# Substitutions in a minibinder against toxin CcdB

The target is toxin CcdB from Roseobacteraceae.

Target sequence: MAQYRVYRLQGGELVLDLQTDMIATSTRIVARLVPPEEVGPALKDATPILRVDGRPMLLLTTHMAAVPGAILQDEVQDLSGDSYTILRAVDMVFTGI

Starting binder: MTEFKKLRDKGLKLLEEAEKKLGEPFSDELVRQIRVMMVGHLRMFLAGEISEEEAVAEFRKIIEAAVKYLKNN

Predicted structure:
Amino acid sequence: MAQYRVYRLQGGELVLDLQTDMIATSTRIVARLVPPEEVGPALKDATPILRVDGRPMLLLTTHMAAVPGAILQDEVQDLSGDSYTILRAVDMVFTGI
Amino acid sequence: MTEFKKLRDKGLKLLEEAEKKLGEPFSDELVRQIRVMMVGHLRMFLAGEISEEEAVAEFRKIIEAAVKYLKNN
Repeated sequence: MAQYRVYRLQGGELVLDLQTDMIATSTRIVARLVPPEEVGPALKDATPILRVDGRPMLLLTTHMAAVPGAILQDEVQDLSGDSYTILRAVDMVFTGI
Repeated sequence: MTEFKKLRDKGLKLLEEAEKKLGEPFSDELVRQIRVMMVGHLRMFLAGEISEEEAVAEFRKIIEAAVKYLKNN
């Protein structure tokens, strides 16, 4: 597992690994990626849209978790090229803007 | 949202205390990455998945790991 990699979990969910390699802990901080049609029309400013396997997906910075690294096995995308957009969205949650 | 801000400020205070003990500030990039991980635990706290005390313990673990990274790099 590595920061900005997208993993498919056993239940079929997509998650984005948000944790830097600089900080090693027993878990990885992840956020869910969901199709835009599965969420209401509203969450424009804190929920960036990212392309995963050619499809638009919302990064749910409102629904983050700490998960064991062992469940992050099925890498499906590298989103490191979107790092600025991703970090800005997470920072907006921290600052409350 | 007051509880979110109070817990966030505890995390920031722990970060500040660690910088004082280290004798220098963390780099801007490392601070940003620490904050990303803190957001994760703040969100779990808001969802009722962990207690305030559990979130603070995770903040301490994050900061300890960041200090270890600096000592090894």

Every structure and every change in binding here comes from prediction, not measurement.

## 1. Y69->F

Predicted binding after Y69->F is about unchanged. In the binder's third helix, either ring lies against target M22, so the tyrosine hydroxyl seems dispensable. The starting design remains the running best.

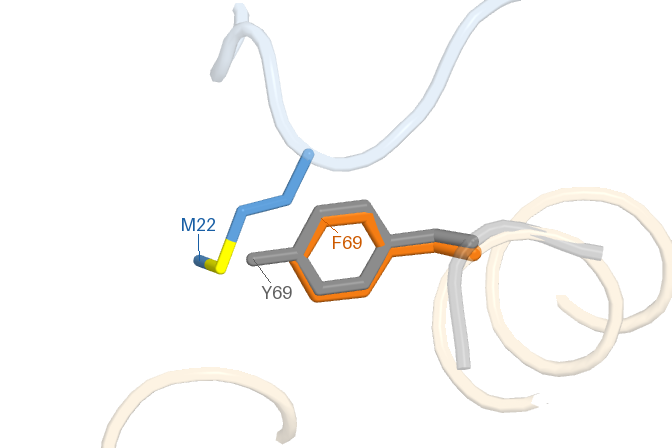
Y69->F beside target M22, with the old side chain gray, the new one orange and target residues blue. These views use one predicted model apiece and draw its polar contacts as dashes; some don't hold up in repeat predictions, and the text doesn't count them.

## 2. A66->W

A66->W greatly weakens predicted binding. The small alanine in helix 3 touches target loop residue I23, while the mutant has no reliable placement on the target. An indole is probably too bulky here.

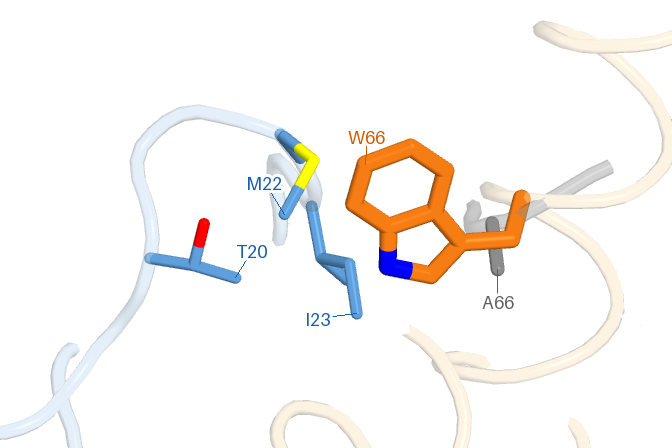
A66->W, overlaid on the earlier pose, with target T20, M22 and I23.

## 3. R8->Y/L12->M

The R8->Y/L12->M mutant loses much of its predicted strength against the running best. Both original helix 1 residues touch target F94, and binder R8 also hydrogen-bonds to its backbone. Tyrosine keeps only the packing, and methionine makes no lasting contact. Either loss could matter.

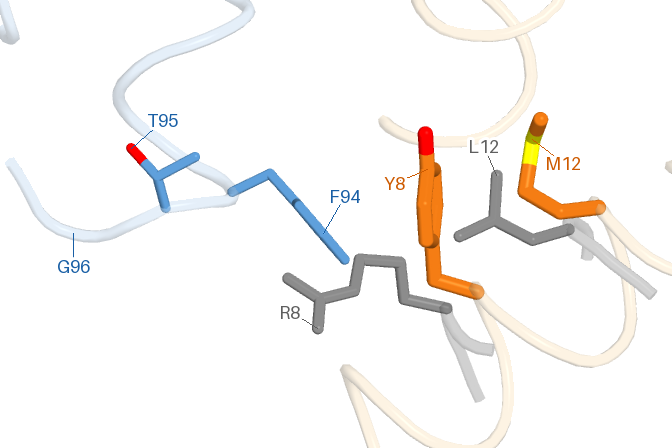
R8->Y/L12->M near target F94, T95 and G96.

## 4. Q33->I

I'd call Q33->I a heavy loser for predicted binding. The helix 2 glutamine hydrogen-bonds to target Q3 and rests against target T20 and M22. Branched, nonpolar isoleucine cannot make that bond, which may be why the mutant finds no convincing position.

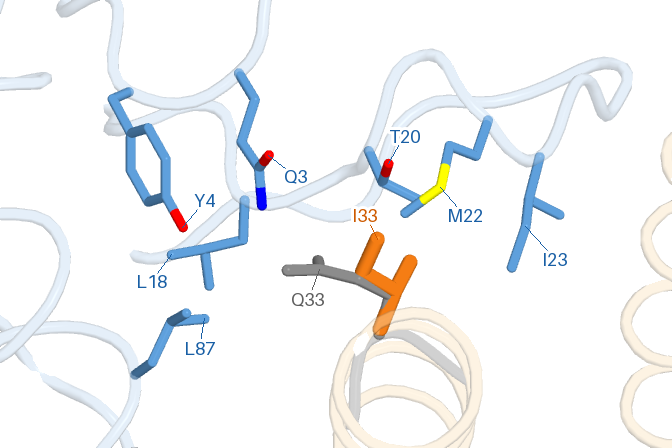
Q33->I, overlaid on the earlier pose, among target Q3, T20, M22 and their neighbours.

## 5. V39->I

Predicted binding after V39->I is sharply reduced. The helix 2 valine nestles among target M64, V90, V93 and F94. Isoleucine loses target V93, and binder M38 and I62 lose target F94 and I23, respectively. One extra carbon seems enough to upset a snug hydrophobic fit.

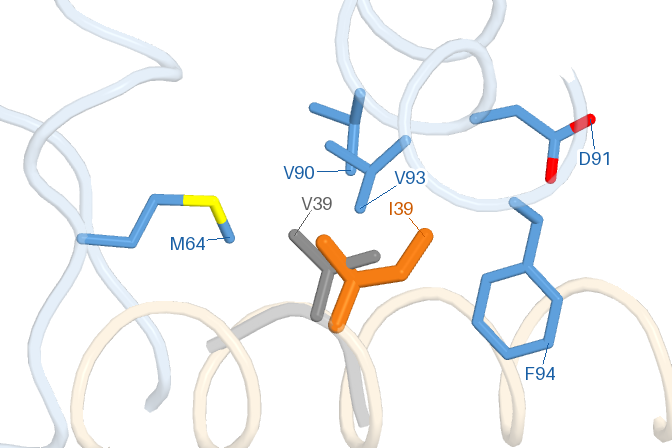
V39->I among target M64, V90, D91, V93 and F94.

## 6. R8->L/R35->L

R8->L/R35->L severely weakens modelled binding. Both binder arginines flank target F94: R8 bonds to its backbone, and R35, in helix 2, forms a salt bridge with target D91. Leucine can do neither, and the mutant has no dependable docking arrangement. The two effects cannot be separated here.

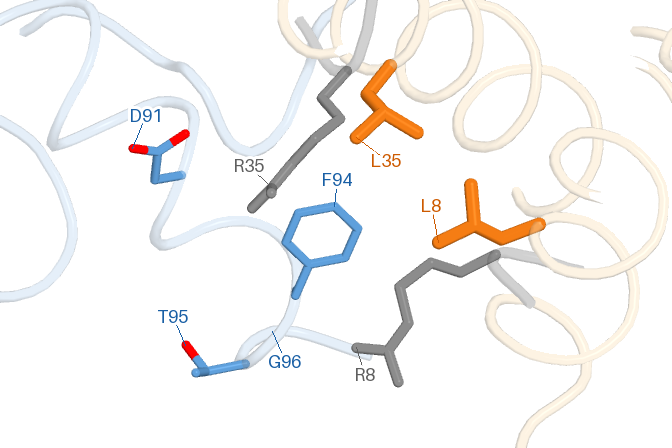
R8->L/R35->L near target D91, F94, T95 and G96.

## 7. R35->K

The R35->K mutant roughly keeps the predicted strength of the running best. Lysine retains the positive charge and the contact with target F94 but loses the salt bridge to target D91. Binder R43 gains a hydrogen bond to the backbone of target T62. The bridge itself appears optional, and the starting design stays in place.

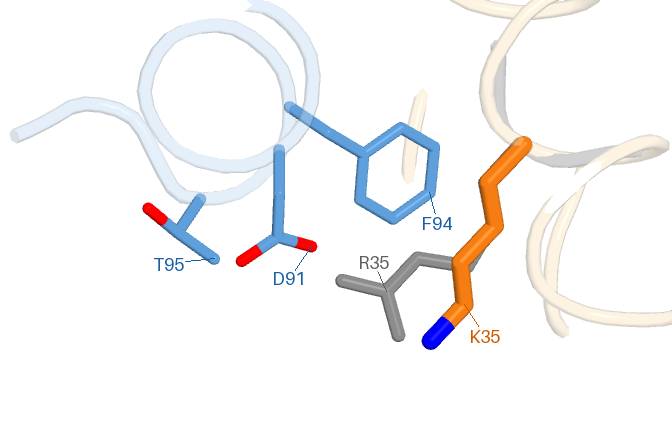
R35->K beside target D91, F94 and T95.

## 8. E29->M/R35->I

I'd call E29->M/R35->I a major loss for predicted binding. In helix 2, binder E29 touches target M22, while R35 meets target D91 and F94. With both made nonpolar, the binder cannot be placed with confidence. Losing either charge could be responsible.

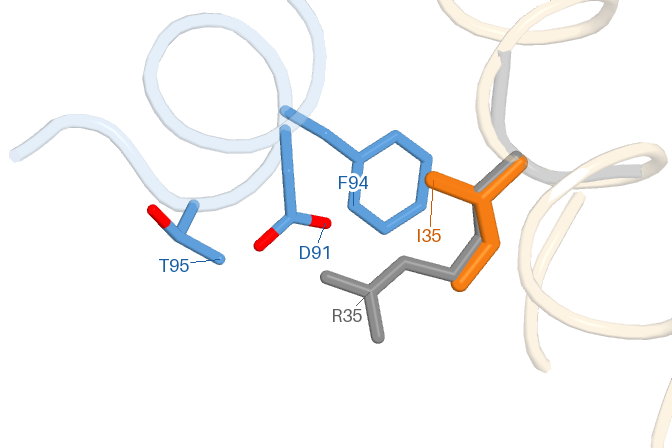
R35->I from this mutant, overlaid on the earlier pose, with target D91, F94 and T95.

## 9. E29->V/L42->V

Expected binding after E29->V/L42->V is greatly reduced. Binder E29 and L42 reach target M22 and F94 from opposite ends of helix 2, and the mutant has no trustworthy pose. Valine is shorter and less suited to helices than either, so one or both substitutions may be at fault.

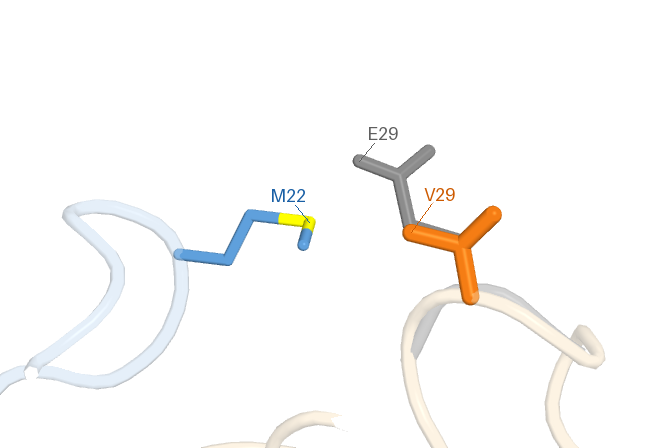
E29->V from this mutant, overlaid on the earlier pose, with target M22.

## 10. L30->I

L30->I leaves predicted binding about as it is. The helix 2 leucine contacts target M22 and I23, whereas isoleucine only grazes I23. Binder Q33 and I62 also lose contacts with this loop, which apparently tolerates some loosening. The substitution is not kept.

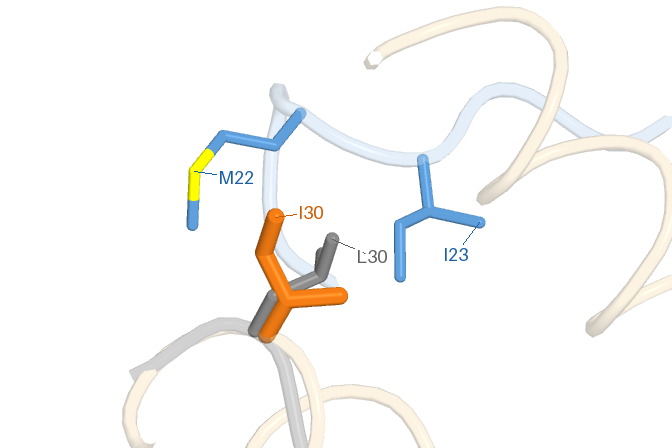
L30->I beside target M22 and I23.

## 11. I34->G

The I34->G mutant loses predicted strength against the running best. Either residue merely brushes target I23, so direct contact explains little. Binder A65 gains target I23, while binder Q33 and V36 lose target M22 and L18. Flexible glycine may unsettle helix 2.

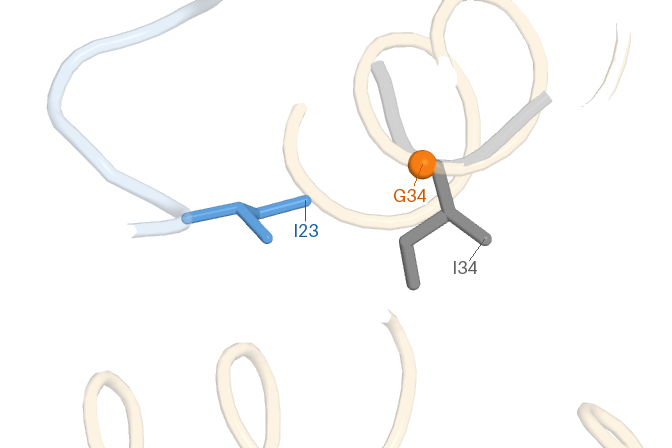
I34->G near target I23.

## 12. E29->W

I'd call E29->W a big loser for predicted binding. The glutamate touches target M22, but the tryptophan mutant has no credible placement. All the mutants so far that replace this glutamate with a hydrophobic residue fare badly, suggesting that its charge or polarity matters, though the contact alone does not show why.

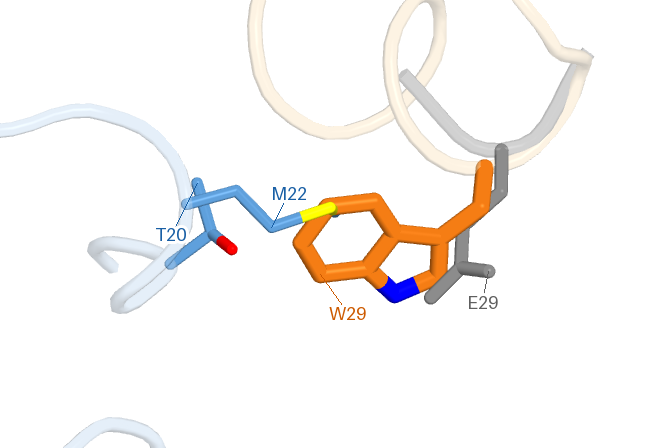
E29->W, overlaid on the earlier pose, with target T20 and M22.

## 13. M37->Q/H41->F

Predicted binding after M37->Q/H41->F is improved. Both positions lie in helix 2. Glutamine keeps methionine's contacts with target Q19, I23 and I29 and adds a hydrogen bond to the backbone of target L18. Phenylalanine keeps histidine's contact with target I29 and also reaches target A66, plausibly suiting these nonpolar strand residues better.

Elsewhere, binder I34 and A65 pick up target I23 as binder A66 lets go, and binder R43 bonds to the backbone of target T62. Neither substitution can take sole credit, and both go forward in the new running best.

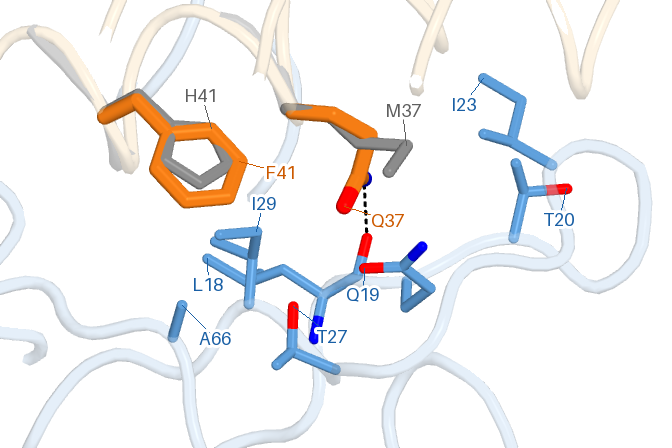
M37->Q/H41->F with target L18, Q19, I23, I29, A66 and their neighbours.

## 14. R35->K/Q37->L

R35->K/Q37->L leaves computed binding much as it is. Lysine again keeps target F94 and gives up the bridge to target D91. Leucine preserves the packing against target Q19, I23 and I29 without the bond to target L18. That bond therefore seems inessential, and filling the space may matter more. The running best is retained.

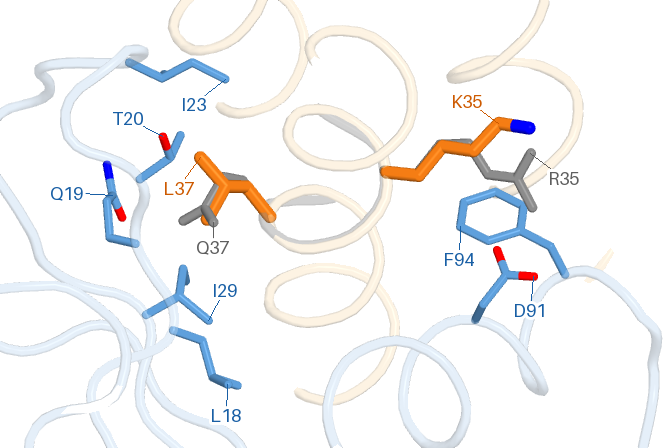
R35->K/Q37->L with target L18, Q19, I23, I29, D91, F94 and nearby T20.

## 15. R35->L

The R35->L mutant falls far below the running best in predicted strength. Leucine still touches target F94, but the salt bridge disappears, as do binder R8's bonds to the backbone of target F94 and T95. Since lysine is tolerated without the bridge, the likely requirement is a long, positively charged side chain near the acidic target D91.

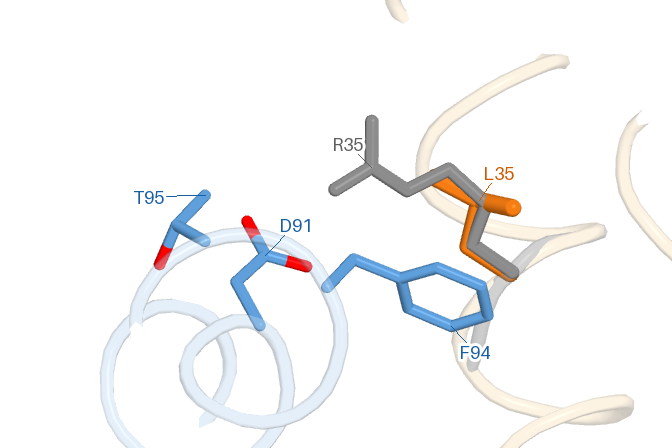
R35->L beside target D91, F94 and T95.

## 16. R8->Y

I'd call R8->Y a severe loss for predicted binding. Tyrosine touches target F94 but drops arginine's hydrogen bonds to the backbone of target F94 and T95. Binder L12 and M38 also lose target F94. Arginine probably anchors helix 1 to the end of the target helix, and its removal could by itself account for mutant 3.

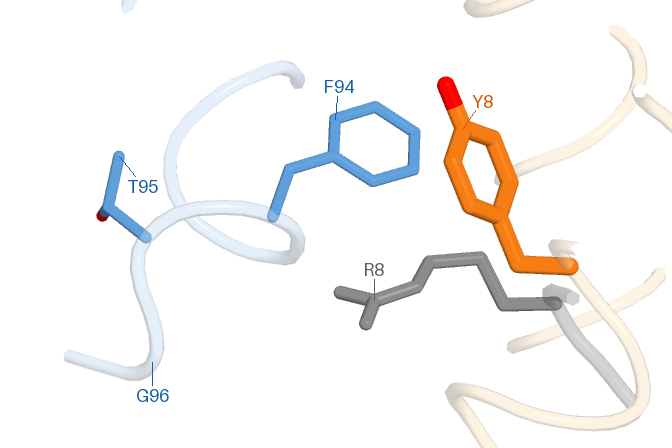
R8->Y near target F94, T95 and G96.

## 17. R43->T

Predicted binding after R43->T is improved. The helix 2 arginine contacts target T62 and M64 and bonds to the T62 backbone. Threonine bonds to the backbone of target M64 instead and lies against target T62 and H63.

Binder A47 and E49 now reach target H63 too, E49 with a hydrogen bond, although binder Q33 and I62 lose target M22 and I23. The shorter side chain may let this end of the helix settle against the target loop. The substitution is kept.

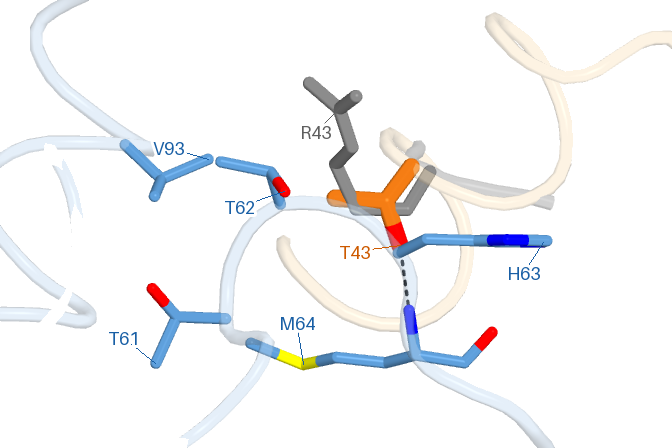
R43->T with target T61, T62, H63, M64 and V93.

## What the target wants from a binder

The best design carries M37->Q/H41->F/R43->T and is predicted to bind far better than the start, with a confidently modelled interface.

Final binder: MTEFKKLRDKGLKLLEEAEKKLGEPFSDELVRQIRVQMVGFLTMFLAGEISEEEAVAEFRKIIEAAVKYLKNN

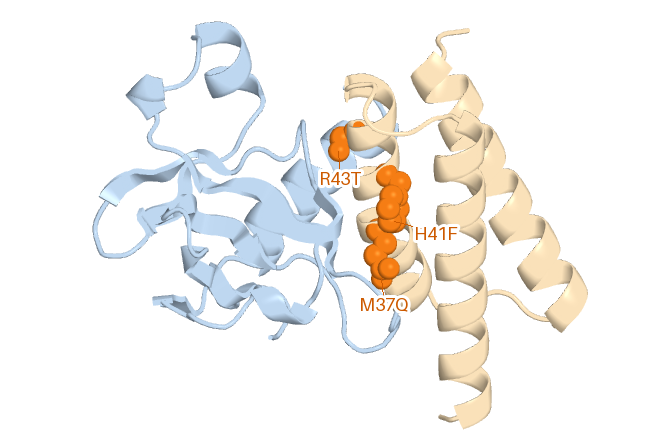
The final complex, with the target pale blue, the binder pale orange and the substituted side chains as orange spheres.

Around target F94, the predictions favor hydrophobic packing alongside polar anchors. Binder F4, L12, V39 and L42 surround the ring, with valine preferred over isoleucine at 39. Position 8 favors arginine, which bonds to the target backbone, and position 35 accepts arginine or lysine.

At the target loop bearing M22 and I23, the predictions favor keeping binder E29, the hydrogen-bonding Q33, the helix-supporting I34 and the small A66. There is more freedom at binder position 30, for leucine or isoleucine, and at 69, for tyrosine or phenylalanine.

Near target I29 and A66, they favor binder F41 together with glutamine or leucine at 37. Beside target T62, H63 and M64, they favor a short, polar threonine at binder position 43.

The predictions argue against tryptophan at binder position 29 or 66, glycine at 34, and trading the polar side chains at 8, 33 or 35 for hydrophobic ones, even where their target neighbours are hydrophobic.